The target was a tetratricopeptide repeat protein from Vampirovibrio.

Target sequence: MKHLNFINKVLNFSAERYFRAAGDLFIYDGDYEAALYMIDRALEQEPDNTRAMVLKGDILFCLNKDLEALNLFNQALEFNPHYVEAYISKAGVLDVMNKPRKALECCNKAFQLLETHNRFLLPSLYDQKLVLLIRMKRFREAQKLLNMSRQHLEREEYNYLCGCYRKLLDGFCQKRRQSTSTTRPQDRALQIVTGTNIR

Starting binder sequence: MSNRKFKIILRNIYEELSSDPVDEDDEEADIMKIVLKAKLNYFAKEFGVDDDVDVDSKSSSFSSLIKGFAIFRYLVFGHFR

Structure prediction before any mutation:
Amino acid sequence: MKHLNFINKVLNFSAERYFRAAGDLFIYDGDYEAALYMIDRALEQEPDNTRAMVLKGDILFCLNKDLEALNLFNQALEFNPHYVEAYISKAGVLDVMNKPRKALECCNKAFQLLETHNRFLLPSLYDQKLVLLIRMKRFREAQKLLNMSRQHLEREEYNYLCGCYRKLLDGFCQKRRQSTSTTRPQDRALQIVTGTNIR
Amino acid sequence: MSNRKFKIILRNIYEELSSDPVDEDDEEADIMKIVLKAKLNYFAKEFGVDDDVDVDSKSSSFSSLIKGFAIFRYLVFGHFR
């Protein structure tokens, strides 16, 4: 019995090393095939490791194996239905598959499941939902979400989101406002050149 | 994060963006390219790099841009723990 416990310790150490190697290869080297090899070694030793399943799914996603990635995220959620990272990654795959409403549902589920111990994911959740709303051209909703994030994010996290999205969203929302109140005819002036009606 | 790590990140994102065919009529890809450029420019300023990041010269599909965001989550938001 004590030798089996020691063997389990050694196996867990090897799985963690394989997981770390896979992450480094994926994130910093961009060697997705080598990362896939290493993450498979980690999963051979720890087949129910949801963290490793999600990393493998993201690697497969970047290898253009979208359905295989989706299967891994769903498998991770079978083992841990509260694993927020899986919902975030799954939303990205669903977005590429032209299912942005389902992707948004995954983001909303992730927000619902967030707890104190994984609060570090909160900026990523806002970022993901902002990307989806912008992709869907729901710019007013994205602007509102960005504004509301201020009360939940640390200053640097909020500054990043504003740096990425504030100018873009204010511009789109201002154009819509100007189009309906003062400058709307300029876009319809293009219609005048083509002989279409002015509204 | 160092200038060297940022350049590695940028290179990896550019390689991902270059992997897909061009779709010049993809308005969603154009909007997402603007978002990606804003993200990259924010970090270029953070690391003190004055050079503009040239995302506009690359042909990019919607798929490749979303996959670039997946890598961005690990680098920016600490999804690798």

All structures and binding outcomes described here were predicted by computation, not measured.

Trial 1, Ser63→Gly in the binder's third helix, was predicted to be neutral. Serine only grazed target Val96, and glycine did the same, so the hydroxyl apparently contributed little to the interface. The starting sequence remained the working design.

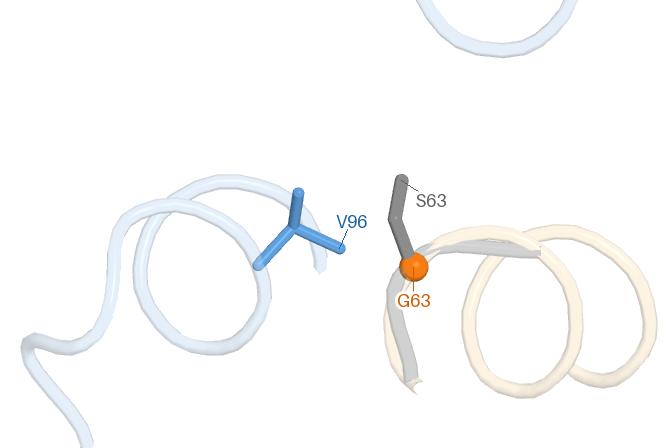
Binder Ser63→Gly beside target Val96, with the old side chain in gray, the new residue in orange and the target in blue. These views use one predicted model apiece and draw its polar contacts as dashes; the text follows the consensus of the predictions, so the two can differ.

In trial 2, Ile66→Val was computed to make little difference and was not kept. Both side chains reached from helix 3 to target Phe61, Gly92 and Val96, suggesting that this hydrophobic patch could accept a residue one carbon smaller. Elsewhere, binder Lys39 lost its hydrogen bond to target Tyr160.

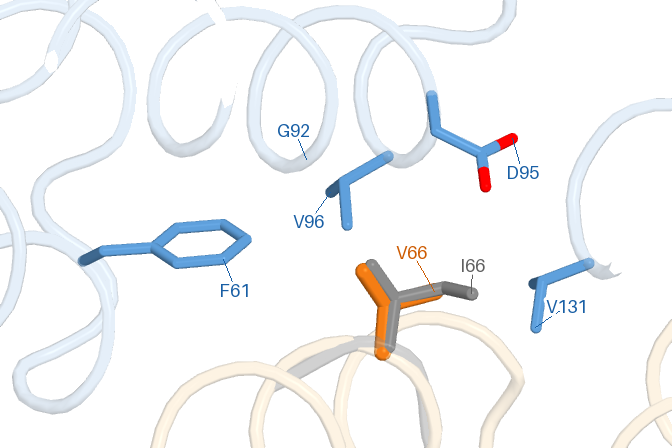
Binder Ile66→Val among target Phe61, Gly92, Asp95, Val96 and Val131.

Trial 3 introduced Ile31→Leu in helix 2, which was predicted to be beneficial. Isoleucine had rested against target Lys137, whereas leucine met target Ile134, Phe139, Phe172 and Gln186. Binder Ile34 also reached that glutamine. Moving the side chain's branch farther from the backbone probably let it enter a largely hydrophobic cluster, a better partner than the flank of a lysine. Leu31 joined the working design.

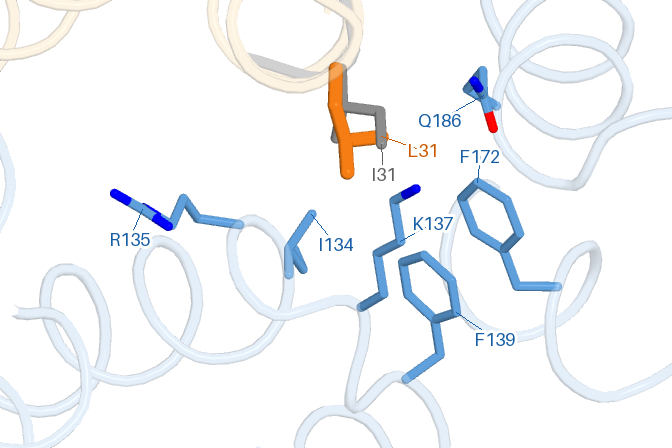
Binder Ile31→Leu with target Ile134, Lys137, Phe139, Phe172 and Gln186.

Tyr42→Thr + Asp51→Val, in trial 4, was computed to be unfavorable and was discarded. On helix 2, tyrosine had lain across target Asn159, Tyr160 and Gly163. Threonine gave up the asparagine, added target Cys164 and hydrogen-bonded to the glycine's backbone. Binder position 51, in a loop, had no lasting target contact in either form. The new bond may have been poor compensation for an aromatic ring, although the loop mutation could also have mattered.

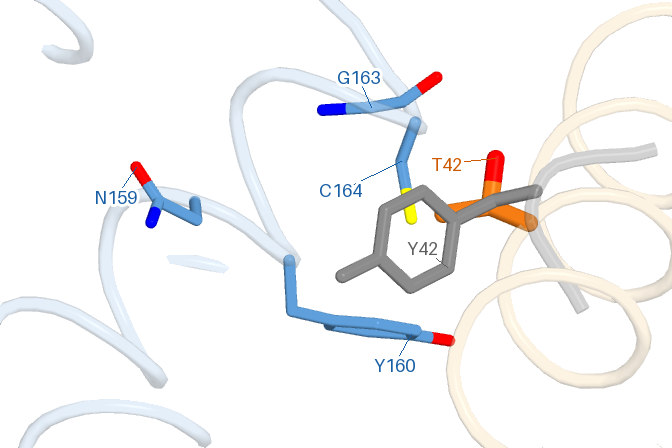
Binder Tyr42→Thr against target Asn159, Tyr160, Gly163 and Cys164.

Trial 5, Phe62→Leu in helix 3, was computed to be favorable. Phenylalanine had pressed against target Asp95 and Arg135, while leucine only brushed the arginine. Other contacts rearranged: binder Lys5, Val35 and Ile66 gained target Tyr28, Leu168 and Asp95, respectively, and binder Asn12 lost a hydrogen bond to the backbone of target Ile27. Removing a bulky ring from a charged site may have let the helices settle better. Leu62 was carried forward.

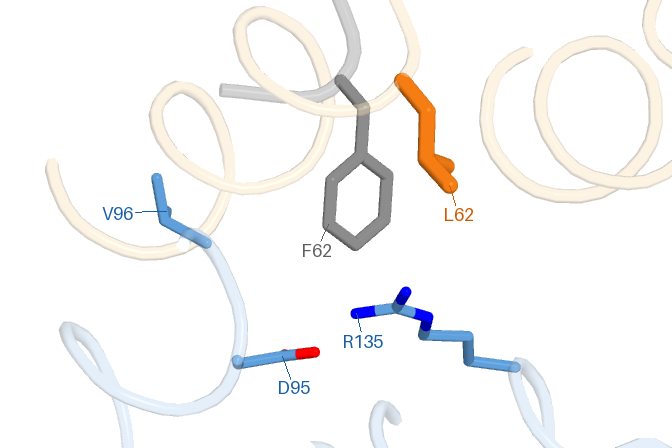
Binder Phe62→Leu near target Asp95, Val96 and Arg135.

Trial 6 combined Ser63→Lys + Phe69→Gly, both in helix 3, and was predicted to be strongly deleterious. Lysine improved on serine's glancing contact with target Val96 and formed a salt bridge with target Asp66. Glycine, however, lost phenylalanine's packing against target Val131. An empty hydrophobic space and a more flexible helix were plausible causes, though the mutations were not separated. Neither was retained.

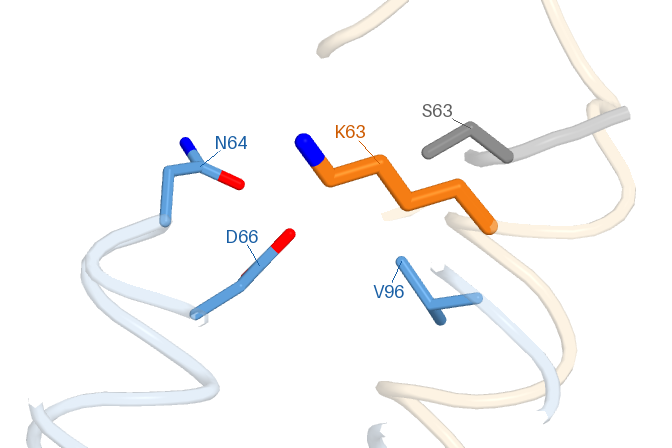
Binder Ser63→Lys with target Asn64, Asp66 and Val96.

In trial 7, Tyr42→Thr + Lys67→Arg was computed to be unfavorable, leaving the working design unchanged. On helix 3, arginine preserved lysine's salt bridge to target Asp66 and its hydrogen bonds to target Asn64 and the Phe61 backbone. Threonine again replaced the ring with a small side chain bonded to the backbone of target Gly163. Since arginine changed so little, suspicion fell on threonine, without proof.

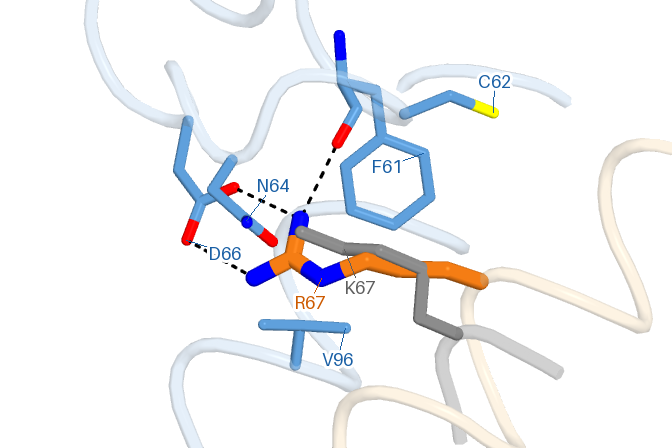
Binder Lys67→Arg among target Phe61, Cys62, Asn64, Asp66 and Val96.

Ala70→His, the mutation in trial 8, was predicted to be deleterious and was dropped. Alanine in helix 3 had sat against target Phe61. Histidine kept that contact, reached target Ser89 and hydrogen-bonded to target Asp58. Fitting a large polar ring where a methyl group had sufficed probably cost more in crowding and lost hydration than the bond returned.

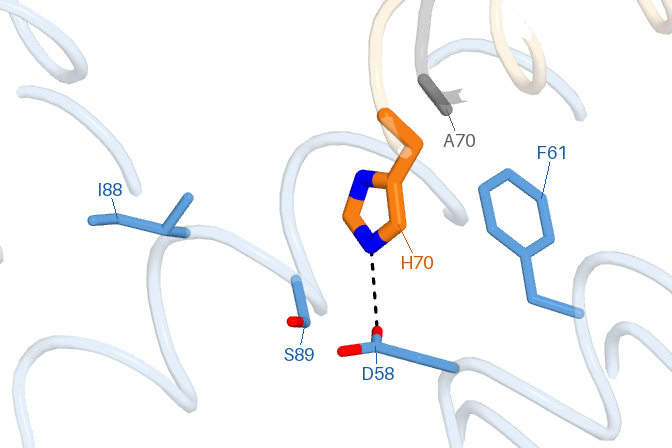
Binder Ala70→His facing target Asp58, Phe61, Ile88 and Ser89.

Trial 9 made Ala38→Met + Phe43→Val in helix 2, a pair computed to be highly unfavorable. Alanine had touched target Leu168, while methionine lay against target Val193 instead. Valine scarcely reached target Tyr160, against which phenylalanine had packed. Lost aromatic packing, excess bulk at binder position 38, or both could have been responsible. The pair was set aside.

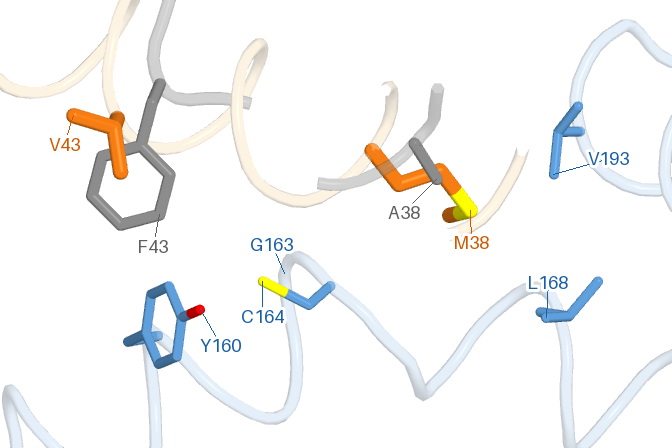
Binder Ala38→Met + Phe43→Val with target Tyr160, Cys164, Leu168 and Val193.

For trial 10, Lys39→Glu was predicted to be strongly deleterious and was rejected. From helix 2, lysine had formed a salt bridge with target Asp127, hydrogen-bonded to target Tyr160 and Tyr165, and lain along target Cys164. The glutamate variant could not be placed reliably on the target, so its contacts were unknown. Reversing the charge would be expected to turn attraction to the aspartate into repulsion.

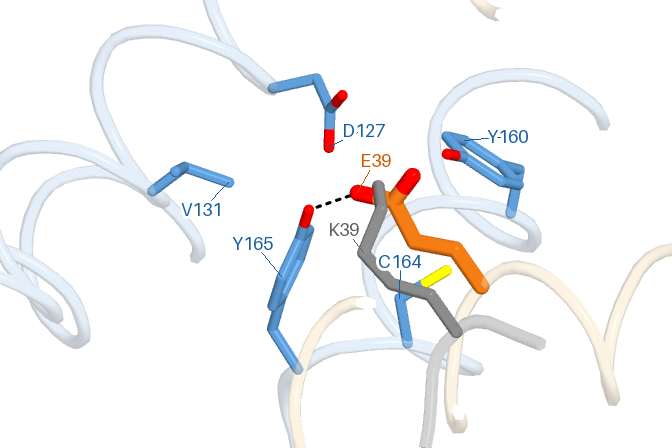
Binder Lys39→Glu with target Asp127, Val131, Tyr160, Cys164 and Tyr165.

Trial 11, Phe80→Tyr at the end of helix 3, was predicted to be neutral. In the working design, phenylalanine only skimmed target Glu157. Tyrosine occupied a different site, against target Phe19, Phe26, Ile27 and Leu55, with a hydrogen bond to target Asp58. The contacts did not explain why this fuller packing brought no gain. Binder Phe80 stayed.

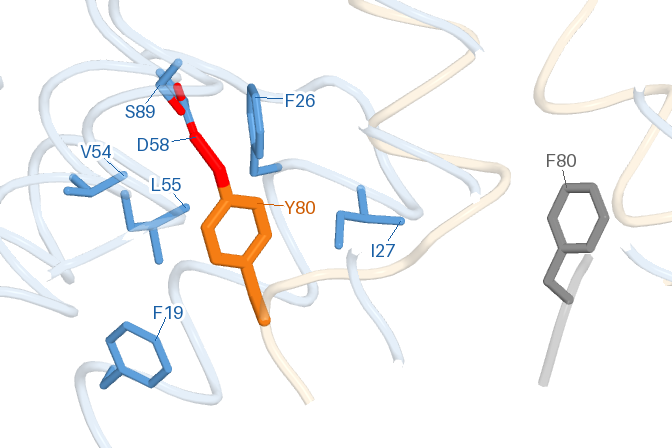
Binder Phe80→Tyr near target Phe19, Phe26, Ile27, Leu55 and Asp58, with the old binder overlaid on the new pose.

In trial 12, Ile8→Lys + Asp30→Glu was computed to be favorable. On helix 1, isoleucine had contacted target Asp29, whereas lysine lay against target Tyr28. Binder position 30, on helix 2, made no persistent target contact before or after. The binder shifted, bringing its Ile9 onto target Ile27 and Tyr28 and its Asn12 into a hydrogen bond with the backbone of target Phe26. Better seating of helix 1 may have outweighed several contacts lost from helix 2, but neither mutation could be credited alone. Both entered the working design.

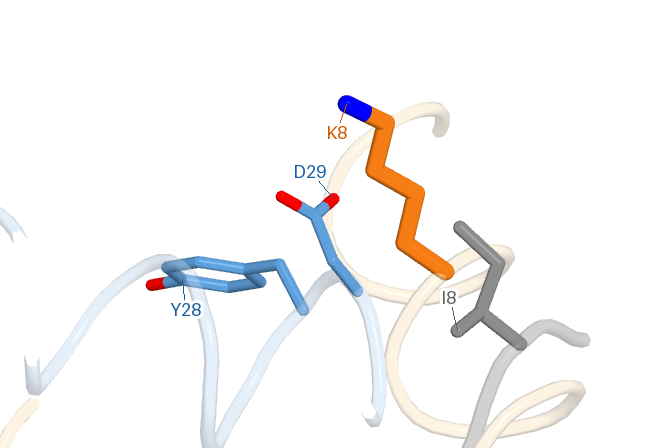
Binder Ile8→Lys beside target Tyr28 and Asp29.

Ser64→Ala + Phe80→Tyr, in trial 13, was predicted to be deleterious and was not adopted. Binder position 64, in helix 3, had no stable target contact either way. Binder Phe80 was by now nestled among target Pro123, Glu156, Glu157 and Tyr160. Tyrosine left that site for target Phe26, Ile27, Leu55 and a hydrogen bond to Asp58, and the pose moved, costing binder Lys8 and Ile9 their packing. Unlike in trial 11, there was a well-seated phenylalanine to lose, which might explain the difference, though the alanine could have contributed.

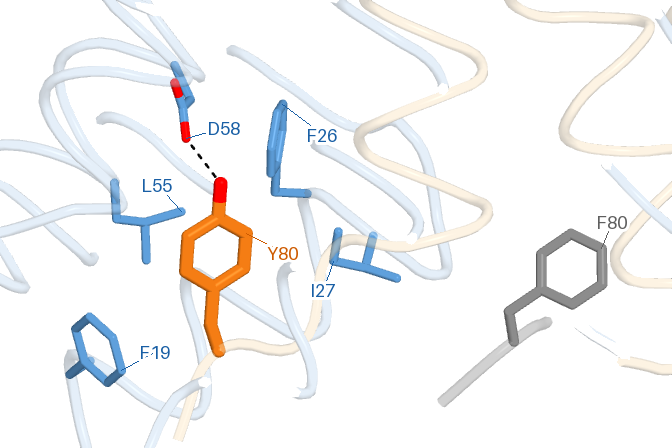
Binder Phe80→Tyr with target Phe26, Ile27, Leu55 and Asp58, the old binder superimposed on the new pose.

Trial 14 tested Ile9→Val in helix 1, and its computed effect was negligible. Isoleucine had touched target Ile27 and Tyr28, while the shorter valine kept only the tyrosine, apparently enough at this position. The working design retained Ile9.

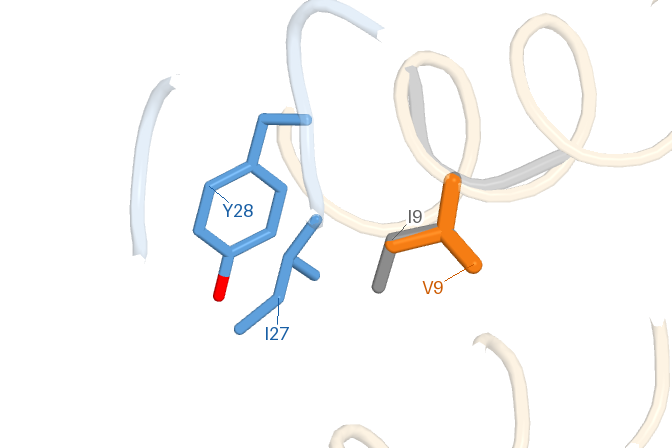
Binder Ile9→Val next to target Ile27 and Tyr28.

Trial 15, Tyr42→Thr + Ala70→His, was computed to be highly unfavorable. Threonine kept tyrosine's contact with target Tyr160 and added hydrogen bonds to the backbone of target Gly163 and Cys164. Histidine kept alanine's contact with target Phe61 and again bonded to target Asp58. Meanwhile, binder Lys5, Lys8 and Ile9 lost packing around target Ile27 and Tyr28. The new polar contacts seemed to come at the expense of fit elsewhere, and both mutations were discarded.

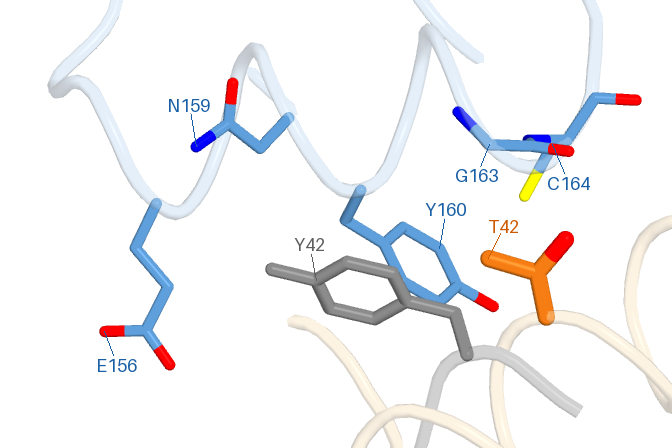
Binder Tyr42→Thr with target Glu156, Asn159, Tyr160, Gly163 and Cys164.

In trial 16, Phe80→Ile was predicted to be severely deleterious and was not kept. Isoleucine abandoned phenylalanine's site around target Pro123 and Tyr160 for target Phe19 and Ile27. Hydrogen bonds from binder Arg73 to target Ser89 and from binder His79 to target Glu156 also disappeared. Hydrophobicity alone appeared insufficient, and the flat phenyl ring may have held the end of helix 3 in place in this pose.

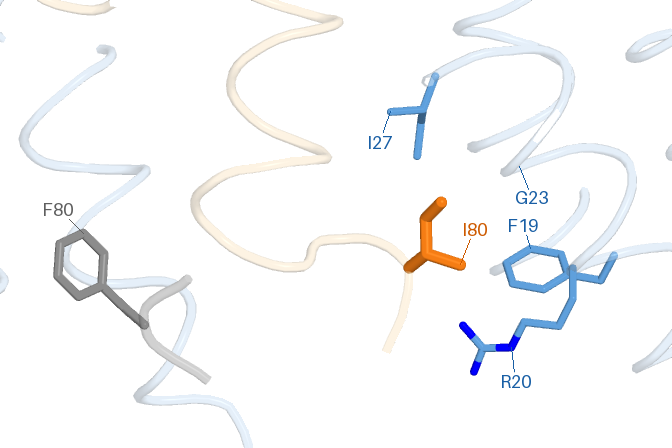
Binder Phe80→Ile near target Phe19, Arg20, Gly23 and Ile27, with the old binder overlaid on the new pose.

Met1→Ile at the binder's N terminus, in trial 17, was computed to be strongly unfavorable. Methionine had only grazed target Tyr28, and isoleucine made no lasting contact, so local interactions did not explain the size of the effect. The pose did shift: binder Lys8 left target Tyr28, and binder Asn12 lost its hydrogen bonds to target Tyr32 and the Phe26 backbone. Methionine was retained.

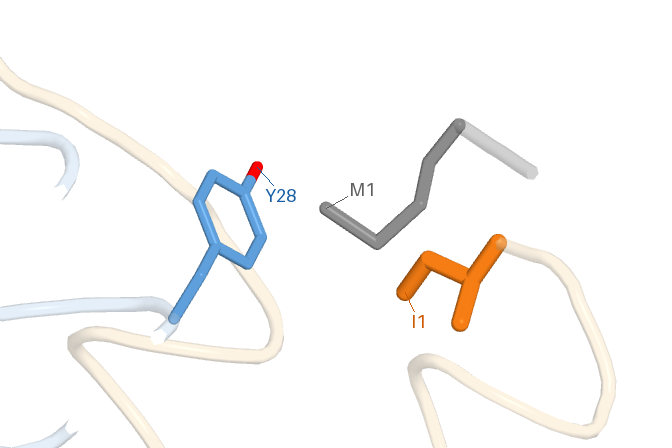
Binder Met1→Ile with target Tyr28.

Trial 18 paired Tyr42→Thr + Phe80→Tyr and was predicted to be strongly deleterious. Threonine stayed against target Tyr160 and again bonded to the backbone of target Gly163. Binder Tyr80 gave up phenylalanine's packing around target Pro123 and Tyr160 for just a hydrogen bond to target Asp58. Withdrawing both rings from the same target tyrosine was a plausible cause, although their shares were unresolved. The working design stood.

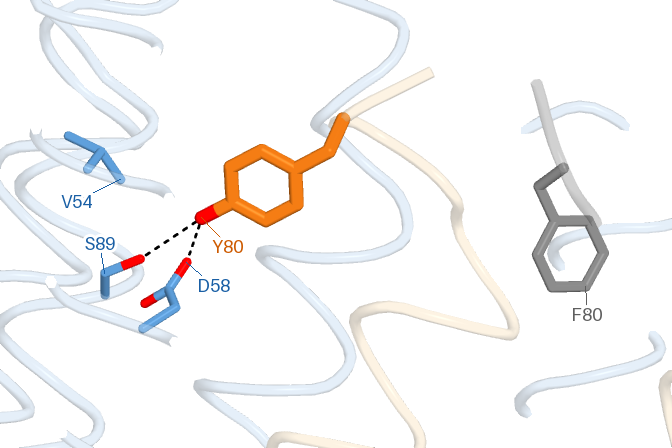
Binder Phe80→Tyr near target Val54, Asp58 and Ser89, the old binder superimposed on the new pose.

The best design overall came from trial 12 and carried Ile8→Lys + Asp30→Glu + Ile31→Leu + Phe62→Leu. It was predicted to bind far better than the starting design, with a confidently modelled interface.

Final binder sequence: MSNRKFKKILRNIYEELSSDPVDEDDEEAELMKIVLKAKLNYFAKEFGVDDDVDVDSKSSSLSSLIKGFAIFRYLVFGHFR

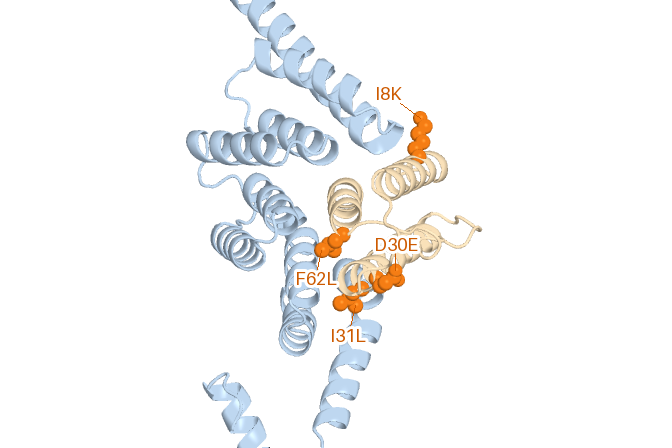
The whole final complex, with the target in pale blue, the binder in pale orange and side chains that differ from the start as orange spheres.

The predictions favored a binder that engaged this target with all three helices. On helix 1, Lys5, Lys8 and an aliphatic residue at position 9 covered target Tyr28, while binder Asn12 hydrogen-bonded to the adjacent target backbone. On helix 2, they favored leucine at 31 for the hydrophobic cluster around target Ile134 and Phe139, and a positive lysine at 39 opposite target Asp127. Binder Glu27 and Glu28 paired with target Lys137 and Arg135. Designs that kept aromatic rings at binder positions 42 and 43, against target Tyr160, fared better, though these positions were only changed alongside others.

On helix 3, the predictions favored leucine over phenylalanine at 62, isoleucine or valine at 66, a small alanine at 70, phenylalanine at 80 once it was seated near target Pro123, and probably phenylalanine at 69. Binder Arg73 and Tyr74 already supplied partners for target Asp58, and no mutation that added another hydrogen bond to it was predicted to help. The computed outcomes argued against a negative charge at binder position 39, a bulky polar residue at 70, isoleucine at 1 or 80, and trading established aromatic packing for an extra hydrogen bond.